Mutating a nanobody against MoaD

The target was MoaD, a subunit of molybdopterin synthase, from Acidiphilium. All structures and binding effects here came from computer prediction, and none from a bench experiment. Numbering runs sequentially along each chain rather than following an antibody scheme.

Target: MKILYFAWLRERIGHAEDTIDPPDSVTTIGEMTEYLAGLSPAHQRAFANRDAIKTALDQVFAPPETPLGDARELAYFPPFTGG

Starting nanobody: QVQLVESGGGLAKPGGSLRLSCVATGTSVSIGILGWYRQAPGKDRELVAEIDSDGEAFYADSVKGRFTISRDDAKNAVYLQMSDLKSEDTAVYYCNILIMEDIYGIGYLVQYWGQGTRVTVSS

Here is the predicted structure of the unmutated complex.
């Protein structure tokens, strides 16, 4: 699975993407976020405030409880406001 | 079709100032996260500044205190005021918009880029 980082997340992590083969215990976006937060000190700092981060699964907005399934990409980006 | 057009680049001396402008057509900037990125020769493109629809701005550490990002939703534009320029600021600067496009009730994350405007800082 490809993990994409946008905006200030890209800067804090230090690169634009990771390729992750998640363990079987990681089945949702929220579980992937916890897994990624443990990869390095940079990831831990970037993900420190989960409420400041939004996700899209295969380019479609998805909440943390969404199953990863067979998705190819998970994107992390700052919140948009409005709507 | 979405187009982003940057302008305002050029030659500056160290300590000088430039103001970059980016005007969008084919989409509204009001719902997006607007950004400026730069790419120096032989380096990867890096985030310089971003501003959300509420006007909250984020800056790379290398430009903090020297650059100011702003948006003008009525003009469908984003700006970068660059002050106290350094030779390390030499790069092509790209305007960027990150938006959600709603297609039949489904939100898609989409990113658009401009063609770039060159900034050169040298004595």
């Amino acid at each position: 699975m490809k993990i994409l980082y946008f905006a200030w997340l890209r800067e804090r992590i230090g690169h634009a993407e990771d390729t992750i083969d998640p363990p079987d215990s990681v089945t949702t976006i929220g579980e992937m976020t916890e897994y990624l937060a443990g990869l390095s000190p940079a990831h831990q700092r970037a993900f420190a405030n989960r409420d400041a981060i939004k996700t899209a699964l295969d380019q479609v907005f998805a909440p943390p409880e969404t199953p990863l399934g067979d998705a190819r990409e998970l994107a992390y980006f700052p919140p948009f406001t409005g709507g | 079709q979405v187009q982003l057009v940057e302008s305002g680049g050029g030659l500056a001396k160290p300590g000088g100032s430039l103001r970059l402008s980016c005007v969008a057509t084919g989409t509204s900037v009001s719902i997006g996260i607007l950004g400026w990125y730069r790419q120096a020769p032989g380096k990867d493109r890096e985030l310089v500044a971003e501003i959300d629809s509420d006007g909250e701005a984020f800056y790379a550490d290398s430009v903090k205190g020297r650059f100011t990002i702003s948006r003008d939703d009525a003009k469908n534009a984003v700006y970068l005021q660059m002050s106290d320029l350094k030779s390390e600021d030499t790069a092509v600067y790209y305007c960027n918009i990150l938006i959600m496009e709603d297609i039949y009730g489904i939100g898609y994350l989409v990113q658009y880029w401009g063609q770039g405007t060159r900034v050169t800082v040298s004595s």

The nanobody's CDR3 lay along the target's Q59 to F61 loop, held by backbone hydrogen bonds from G107 and L109. Its L98, M100 and L109 packed among the target's phenylalanines F6, F61, F77 and F80. Near the target's tail, I33 in CDR1 rested on P78 and F80, and S53 in CDR2 hydrogen-bonded to T81. The binder's Y37, L47, E50 and F58 covered the target stretch from A7 to E11. Every mutation below was in the binder, made on the running best and compared with it.

Round 1. The modeled complex suggested that M100W loosened binding. The methionine had packed on the target's F61 and F80, whereas the tryptophan variant gave no reliable pose. A flexible chain may fit between those rings more easily than a broad, rigid indole.

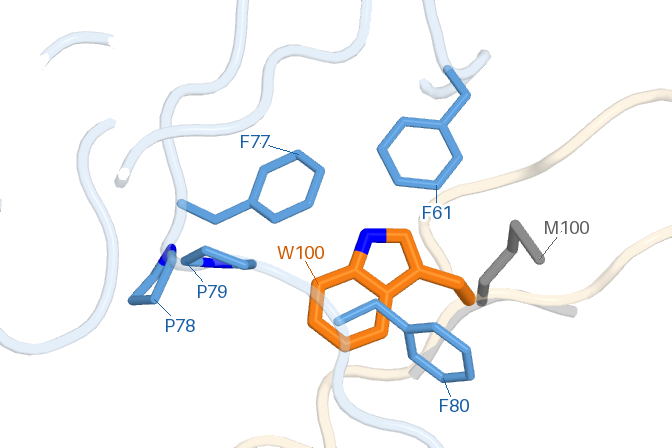
M100W near target F61 and F80, with the old side chain gray, the new one orange and target residues blue. In every panel, a dashed line is a polar contact in that particular model; the text counts only contacts that most of the models share.

Round 2. Under S53D, predicted affinity went down. Serine had hydrogen-bonded to the target's T81, including its backbone, and with aspartate the complex could not be placed with confidence. Trading a hydroxyl that can donate a hydrogen bond for a charged acceptor may have suited this spot poorly.

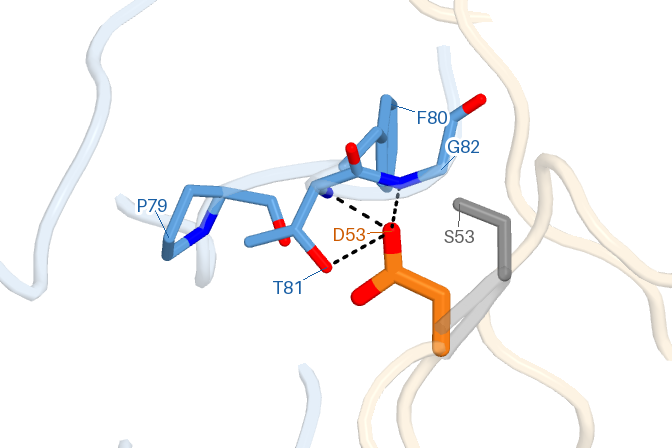
S53D beside target F80, T81 and G82.

Round 3. I99G likely favored complex formation, and it became the running best. This CDR3 position only grazed the target's F80 before and after, so the contacts did not explain the gain. Glycine may have let the loop settle more comfortably between its packing neighbors, L98 and M100.

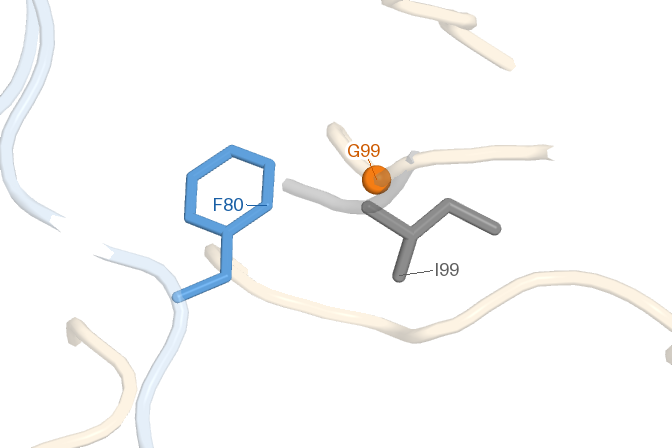
I99G with target F80.

Round 4. With G107I, binding held about steady, per the model. Isoleucine kept the backbone hydrogen bond to the target's F61 and added packing on that residue, while the binder's S53 lost its bond to the T81 backbone. The extra contact brought no net benefit, so glycine stayed.

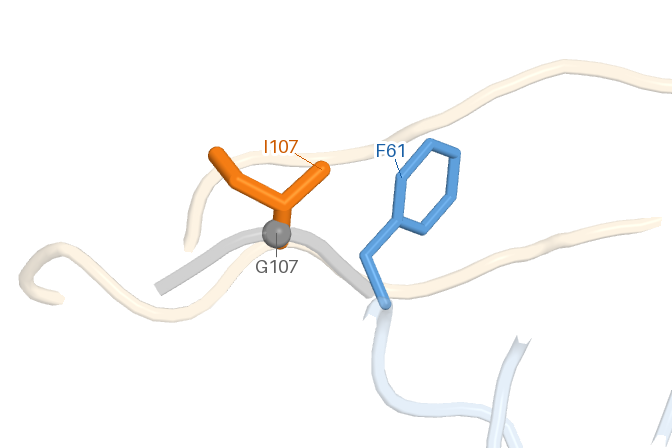
G107I next to target F61.

Round 5. G32S probably impaired binding. Glycine and serine both just brushed the target's F80, leaving no obvious cause at the interface. CDR1 may have needed a backbone shape that glycine adopts more easily.

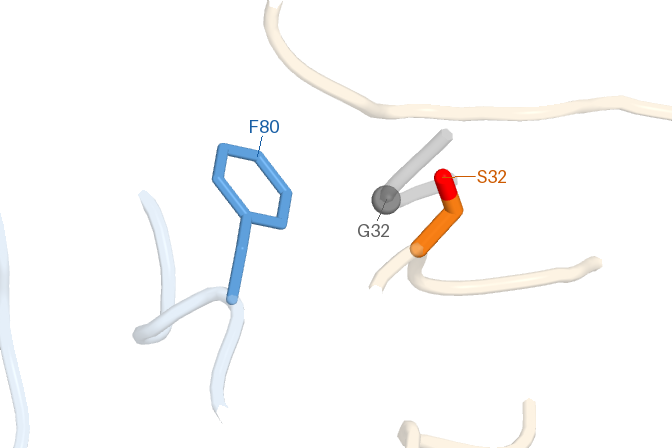
G32S with target F80.

Round 6. The mutation was L98R, and the predicted hold on the target was far looser. Leucine had packed on the target's F6 and F80, but no dependable pose emerged with arginine. Burying a long, charged side chain in this oily patch was presumably costly.

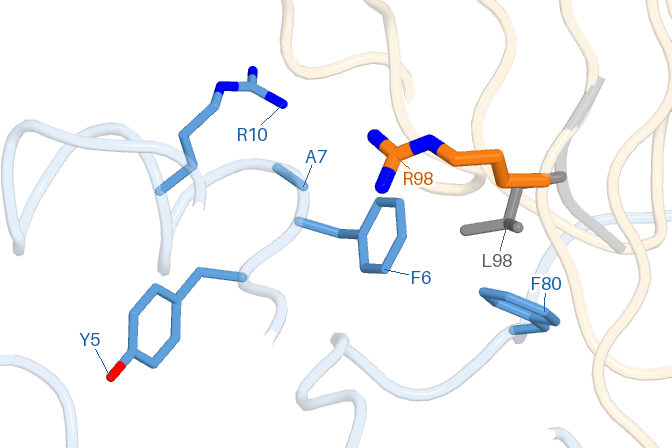
L98R overlaid on the earlier pose, near target F6, R10 and F80.

Round 7. Modeling suggested that L109I weakened binding greatly. In the running best, leucine packed on the target's A56, Q59, F61, F77 and F80. Isoleucine kept most of that and the backbone bond to Q59, but lost F80, and the binder's S53 again lost its bond to the T81 backbone. The two side chains are equally large, so branching closer to the backbone seemed to be the problem.

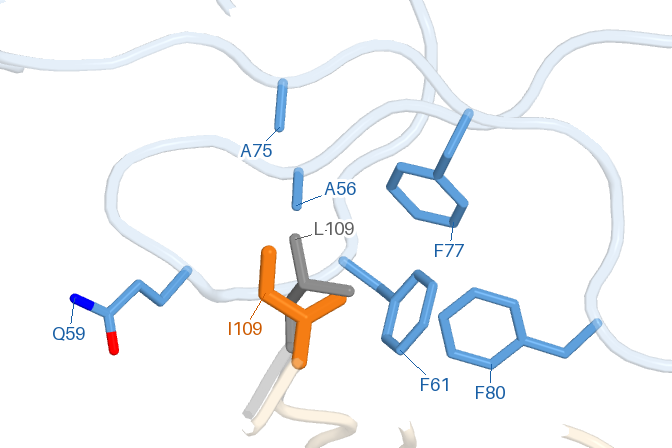
L109I among target A56, Q59, F61, F77 and F80.

Round 8. Under I106Q, computed affinity fell. Glutamine packed on the target's V60, which isoleucine had scarcely reached, while the S53 bond to the T81 backbone disappeared. That bond had also gone in the neutral round 4, so it was a weak explanation. A polar amide may simply have been a poorer neighbor for valine.

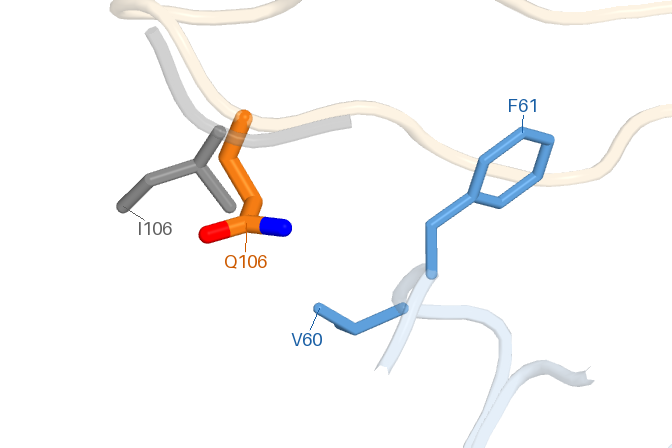
I106Q near target V60 and F61.

Round 9. L109Q likely disfavored complex formation strongly. Leucine had filled the pocket formed by the target's A56, F61, F77 and F80, and the glutamine variant had no trustworthy placement. An amide there would probably give up its water without finding good hydrogen-bond partners.

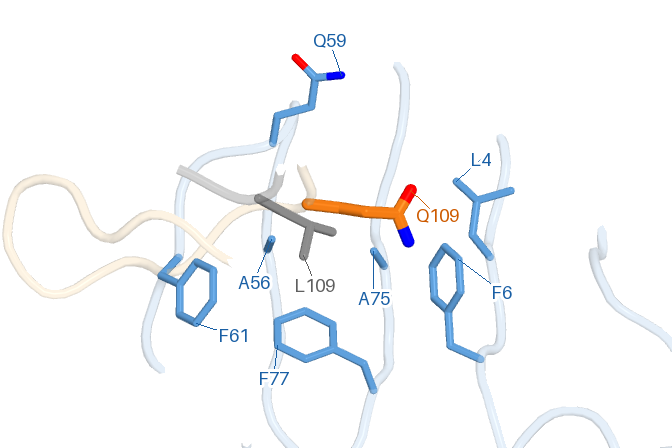
L109Q overlaid on the earlier pose, near target F6, A56, F61 and F77.

Round 10. With M100F, binding dropped, per the model. Phenylalanine packed on the target's F61 and F80 just as methionine had, so the contacts gave no clear reason. Together with round 1, the result suggested that this site preferred a pliable chain to a ring.

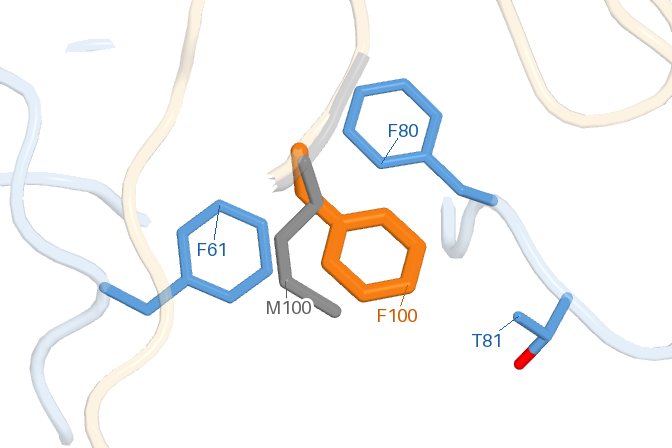
M100F near target F61, F80 and T81.

Round 11. S30N probably made little difference to binding. Serine had skimmed the target's F80, and asparagine also reached G82 and G83, but only faintly. Such glancing contact from CDR1 apparently counted for little, and serine was kept.

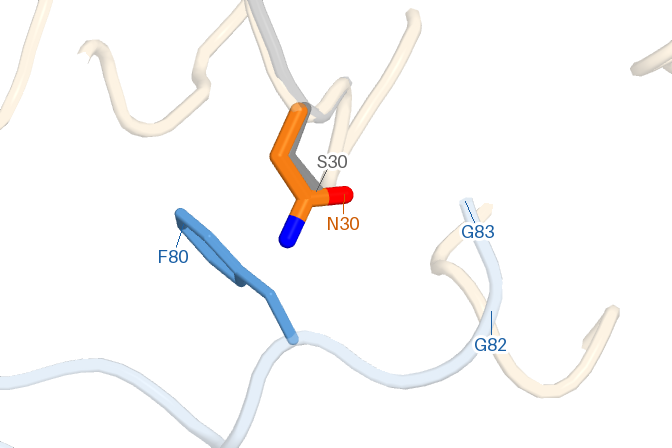
S30N with target F80, G82 and G83.

Round 12. The mutation was L109V, and the computed grip was much looser. Leucine's snug fit in the target's aromatic pocket gave way to an uncertain pose. Valine is shorter and, like isoleucine, branches next to the backbone, so being hydrophobic was apparently not enough.

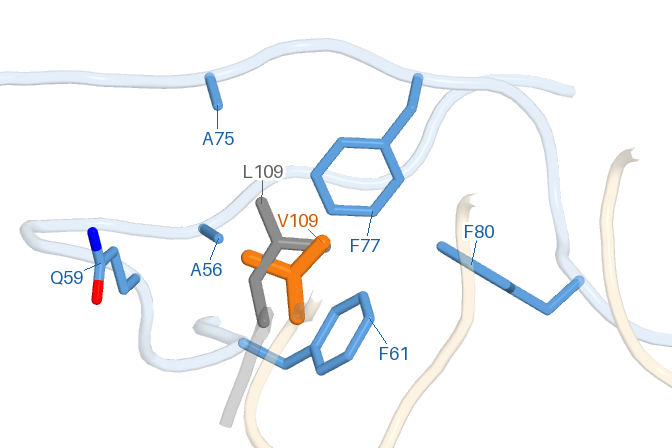
L109V among target A56, F61, F77 and F80.

Round 13. The modeled complex suggested that E50G tightened binding greatly, and it joined I99G in the running best. By this stage the CDR2 glutamate had a hydrogen bond to the target's A7 backbone and a salt bridge with R10. Glycine gave up both and only grazed W8, while S53 lost its bond to the T81 backbone and M100 left F80. In exchange, the binder's I33 gained packing on W8, Y37 on R10 and L47 on A7. The glutamate may have been propping the surfaces apart, or costing more to bury than its polar contacts repaid.

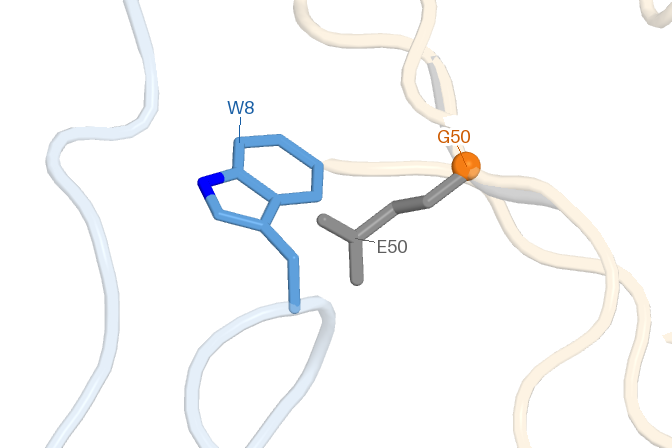
E50G near target W8, with the old binder laid onto the new pose.

Round 14. Under Y108M, predicted affinity stayed about level. Methionine packed on the target's Q59 and V60 as tyrosine had, and the binder's L109 picked up packing on Q59. An aromatic ring seemed optional at this CDR3 position, though tyrosine stayed.

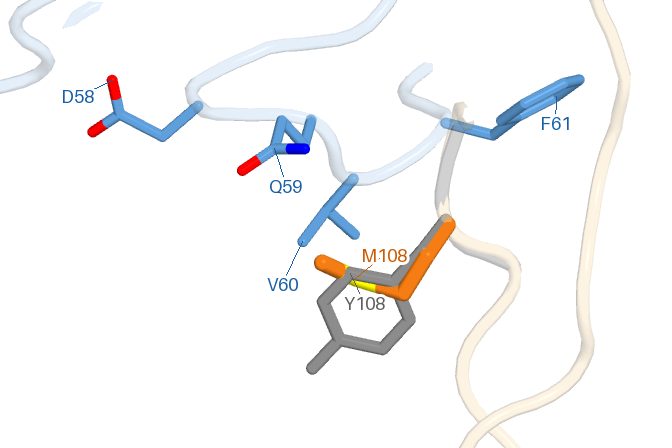
Y108M beside target Q59 and V60.

Round 15. Y108R likely disfavored complex formation. Arginine replaced the packing on the target's Q59 and V60 with a hydrogen bond to Q59, and the binder's M100 regained F80. The new bond apparently did not make up for the lost nonpolar cover.

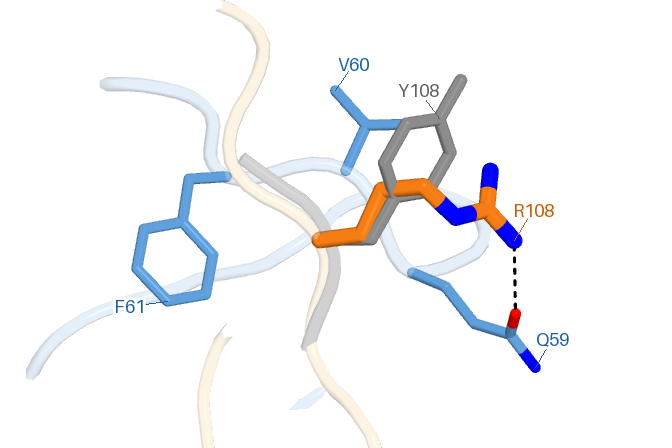
Y108R with target Q59, V60 and F61.

Round 16. With G99F, binding dropped sharply, per the model. The position still made only marginal contact with the target's F80, and the changes appeared elsewhere. The binder's I33 came off W8, L47 came off A7 and W8, and its D61 ended up near the target's similarly charged E11. In line with round 3, bulk at 99 may have shifted how the whole binder sat.

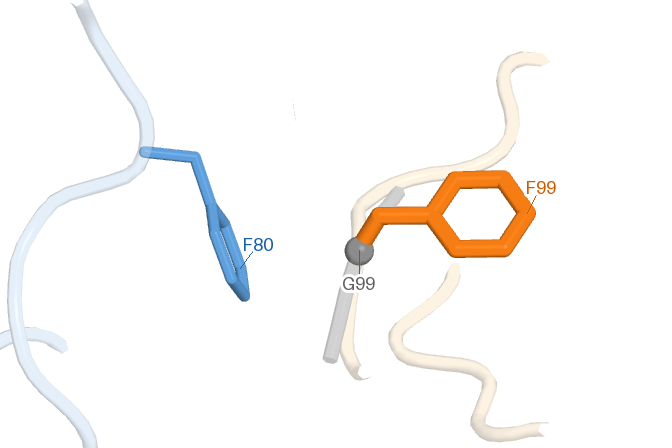
G99F with target F80.

Round 17. I33F probably impaired binding severely. Isoleucine had spanned the target's W8, P78 and F80, while phenylalanine packed on A7 and W8 and left the tail. The binder's S53 lost a backbone-to-backbone bond with F80, and D54 lost its packing on T81. S53 did regain the T81 backbone, and M100 regained F80, but the larger ring seemed to have unsettled the tail overall.

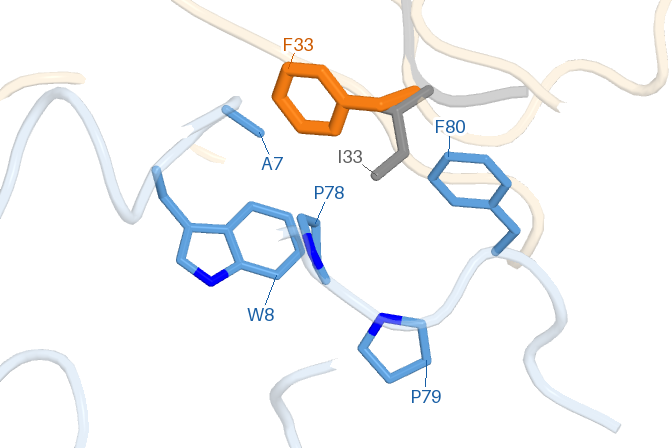
I33F among target A7, W8, P78 and F80.

Round 18. The mutation was Y108H, and the predicted hold was looser. Histidine stayed on the target's V60 but lost Q59, while the binder's I106 slipped off V60 and M100 regained F80. Given the methionine and arginine results, position 108 appeared to prefer a sizable, mostly nonpolar side chain covering both Q59 and V60.

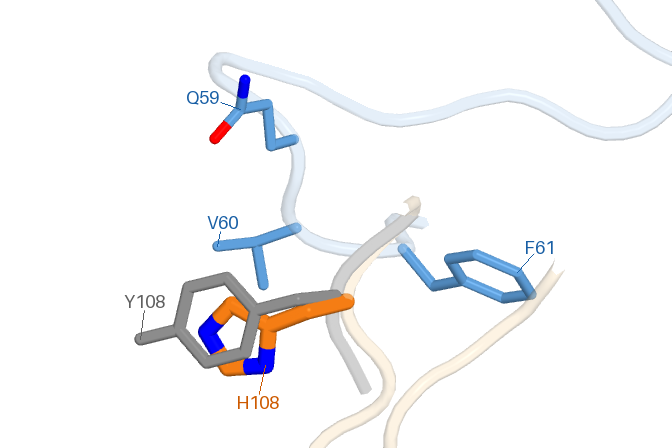
Y108H beside target Q59, V60 and F61.

Round 19. Modeling suggested that L109Q, now on the E50G background, loosened binding drastically. Leucine had been packing on the target's F6, A56, F61, F77 and F80, and glutamine again yielded no convincing pose. The gain elsewhere evidently could not rescue a polar group in this pocket.

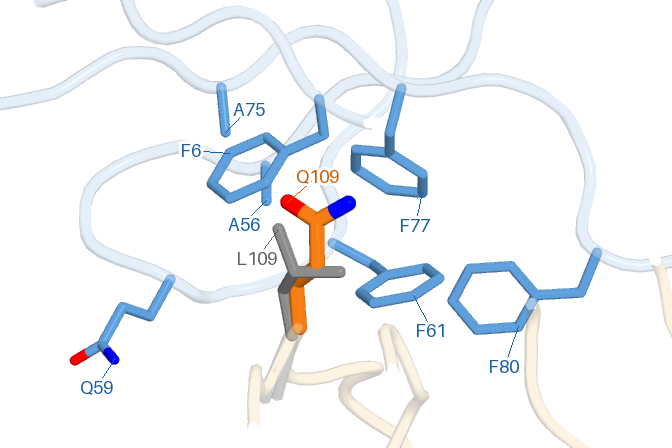
L109Q overlaid on the earlier pose, near target F6, A56, F61, F77 and F80.

The overall best design carried E50G and I99G. It was predicted to bind far better than the starting nanobody, with a confidently modeled interface.

Final nanobody: QVQLVESGGGLAKPGGSLRLSCVATGTSVSIGILGWYRQAPGKDRELVAGIDSDGEAFYADSVKGRFTISRDDAKNAVYLQMSDLKSEDTAVYYCNILGMEDIYGIGYLVQYWGQGTRVTVSS

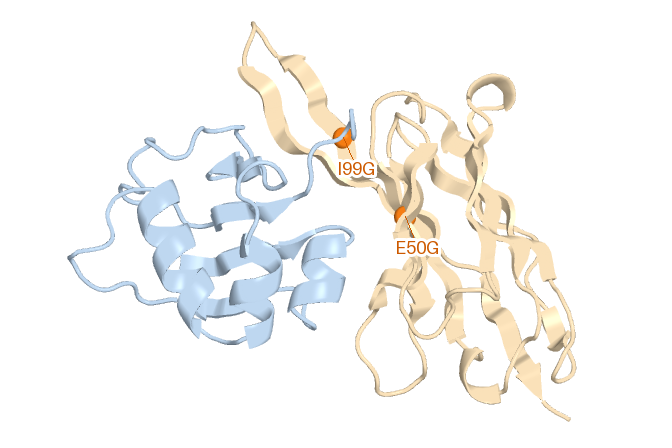
The final complex, with the target pale blue, the binder pale orange and the mutated positions as orange spheres.

So what did this target want? The predictions favored nonpolar side chains of closely matched shape against its F6, F61, F77 and F80. That meant leucine at binder positions 98 and 109, flexible methionine at 100, and isoleucine at 33 linking the target's W8 to P78 and F80. Backbone bonds from G107 and L109 held the target's Q59 to F61 loop, with tyrosine or methionine at 108 covering Q59 and V60.

They also favored leaving room. Glycine did best at 32, 50 and 99, and with glycine at 50, the binder's Y37, L47 and F58 lay against the target's A7 to E11 stretch. Along the target's tail, serine did better than aspartate at 53, and the final D52, S53 and D54 hydrogen-bonded to the backbone of F80 or G82.

The models argued against charge at 98, polarity or early branching at 109, rings at 33, 99 and 100, glutamine at 106, and arginine or histidine at 108. An added contact did not reliably help, and even a salt bridge was worth giving up when the surrounding residues then packed better.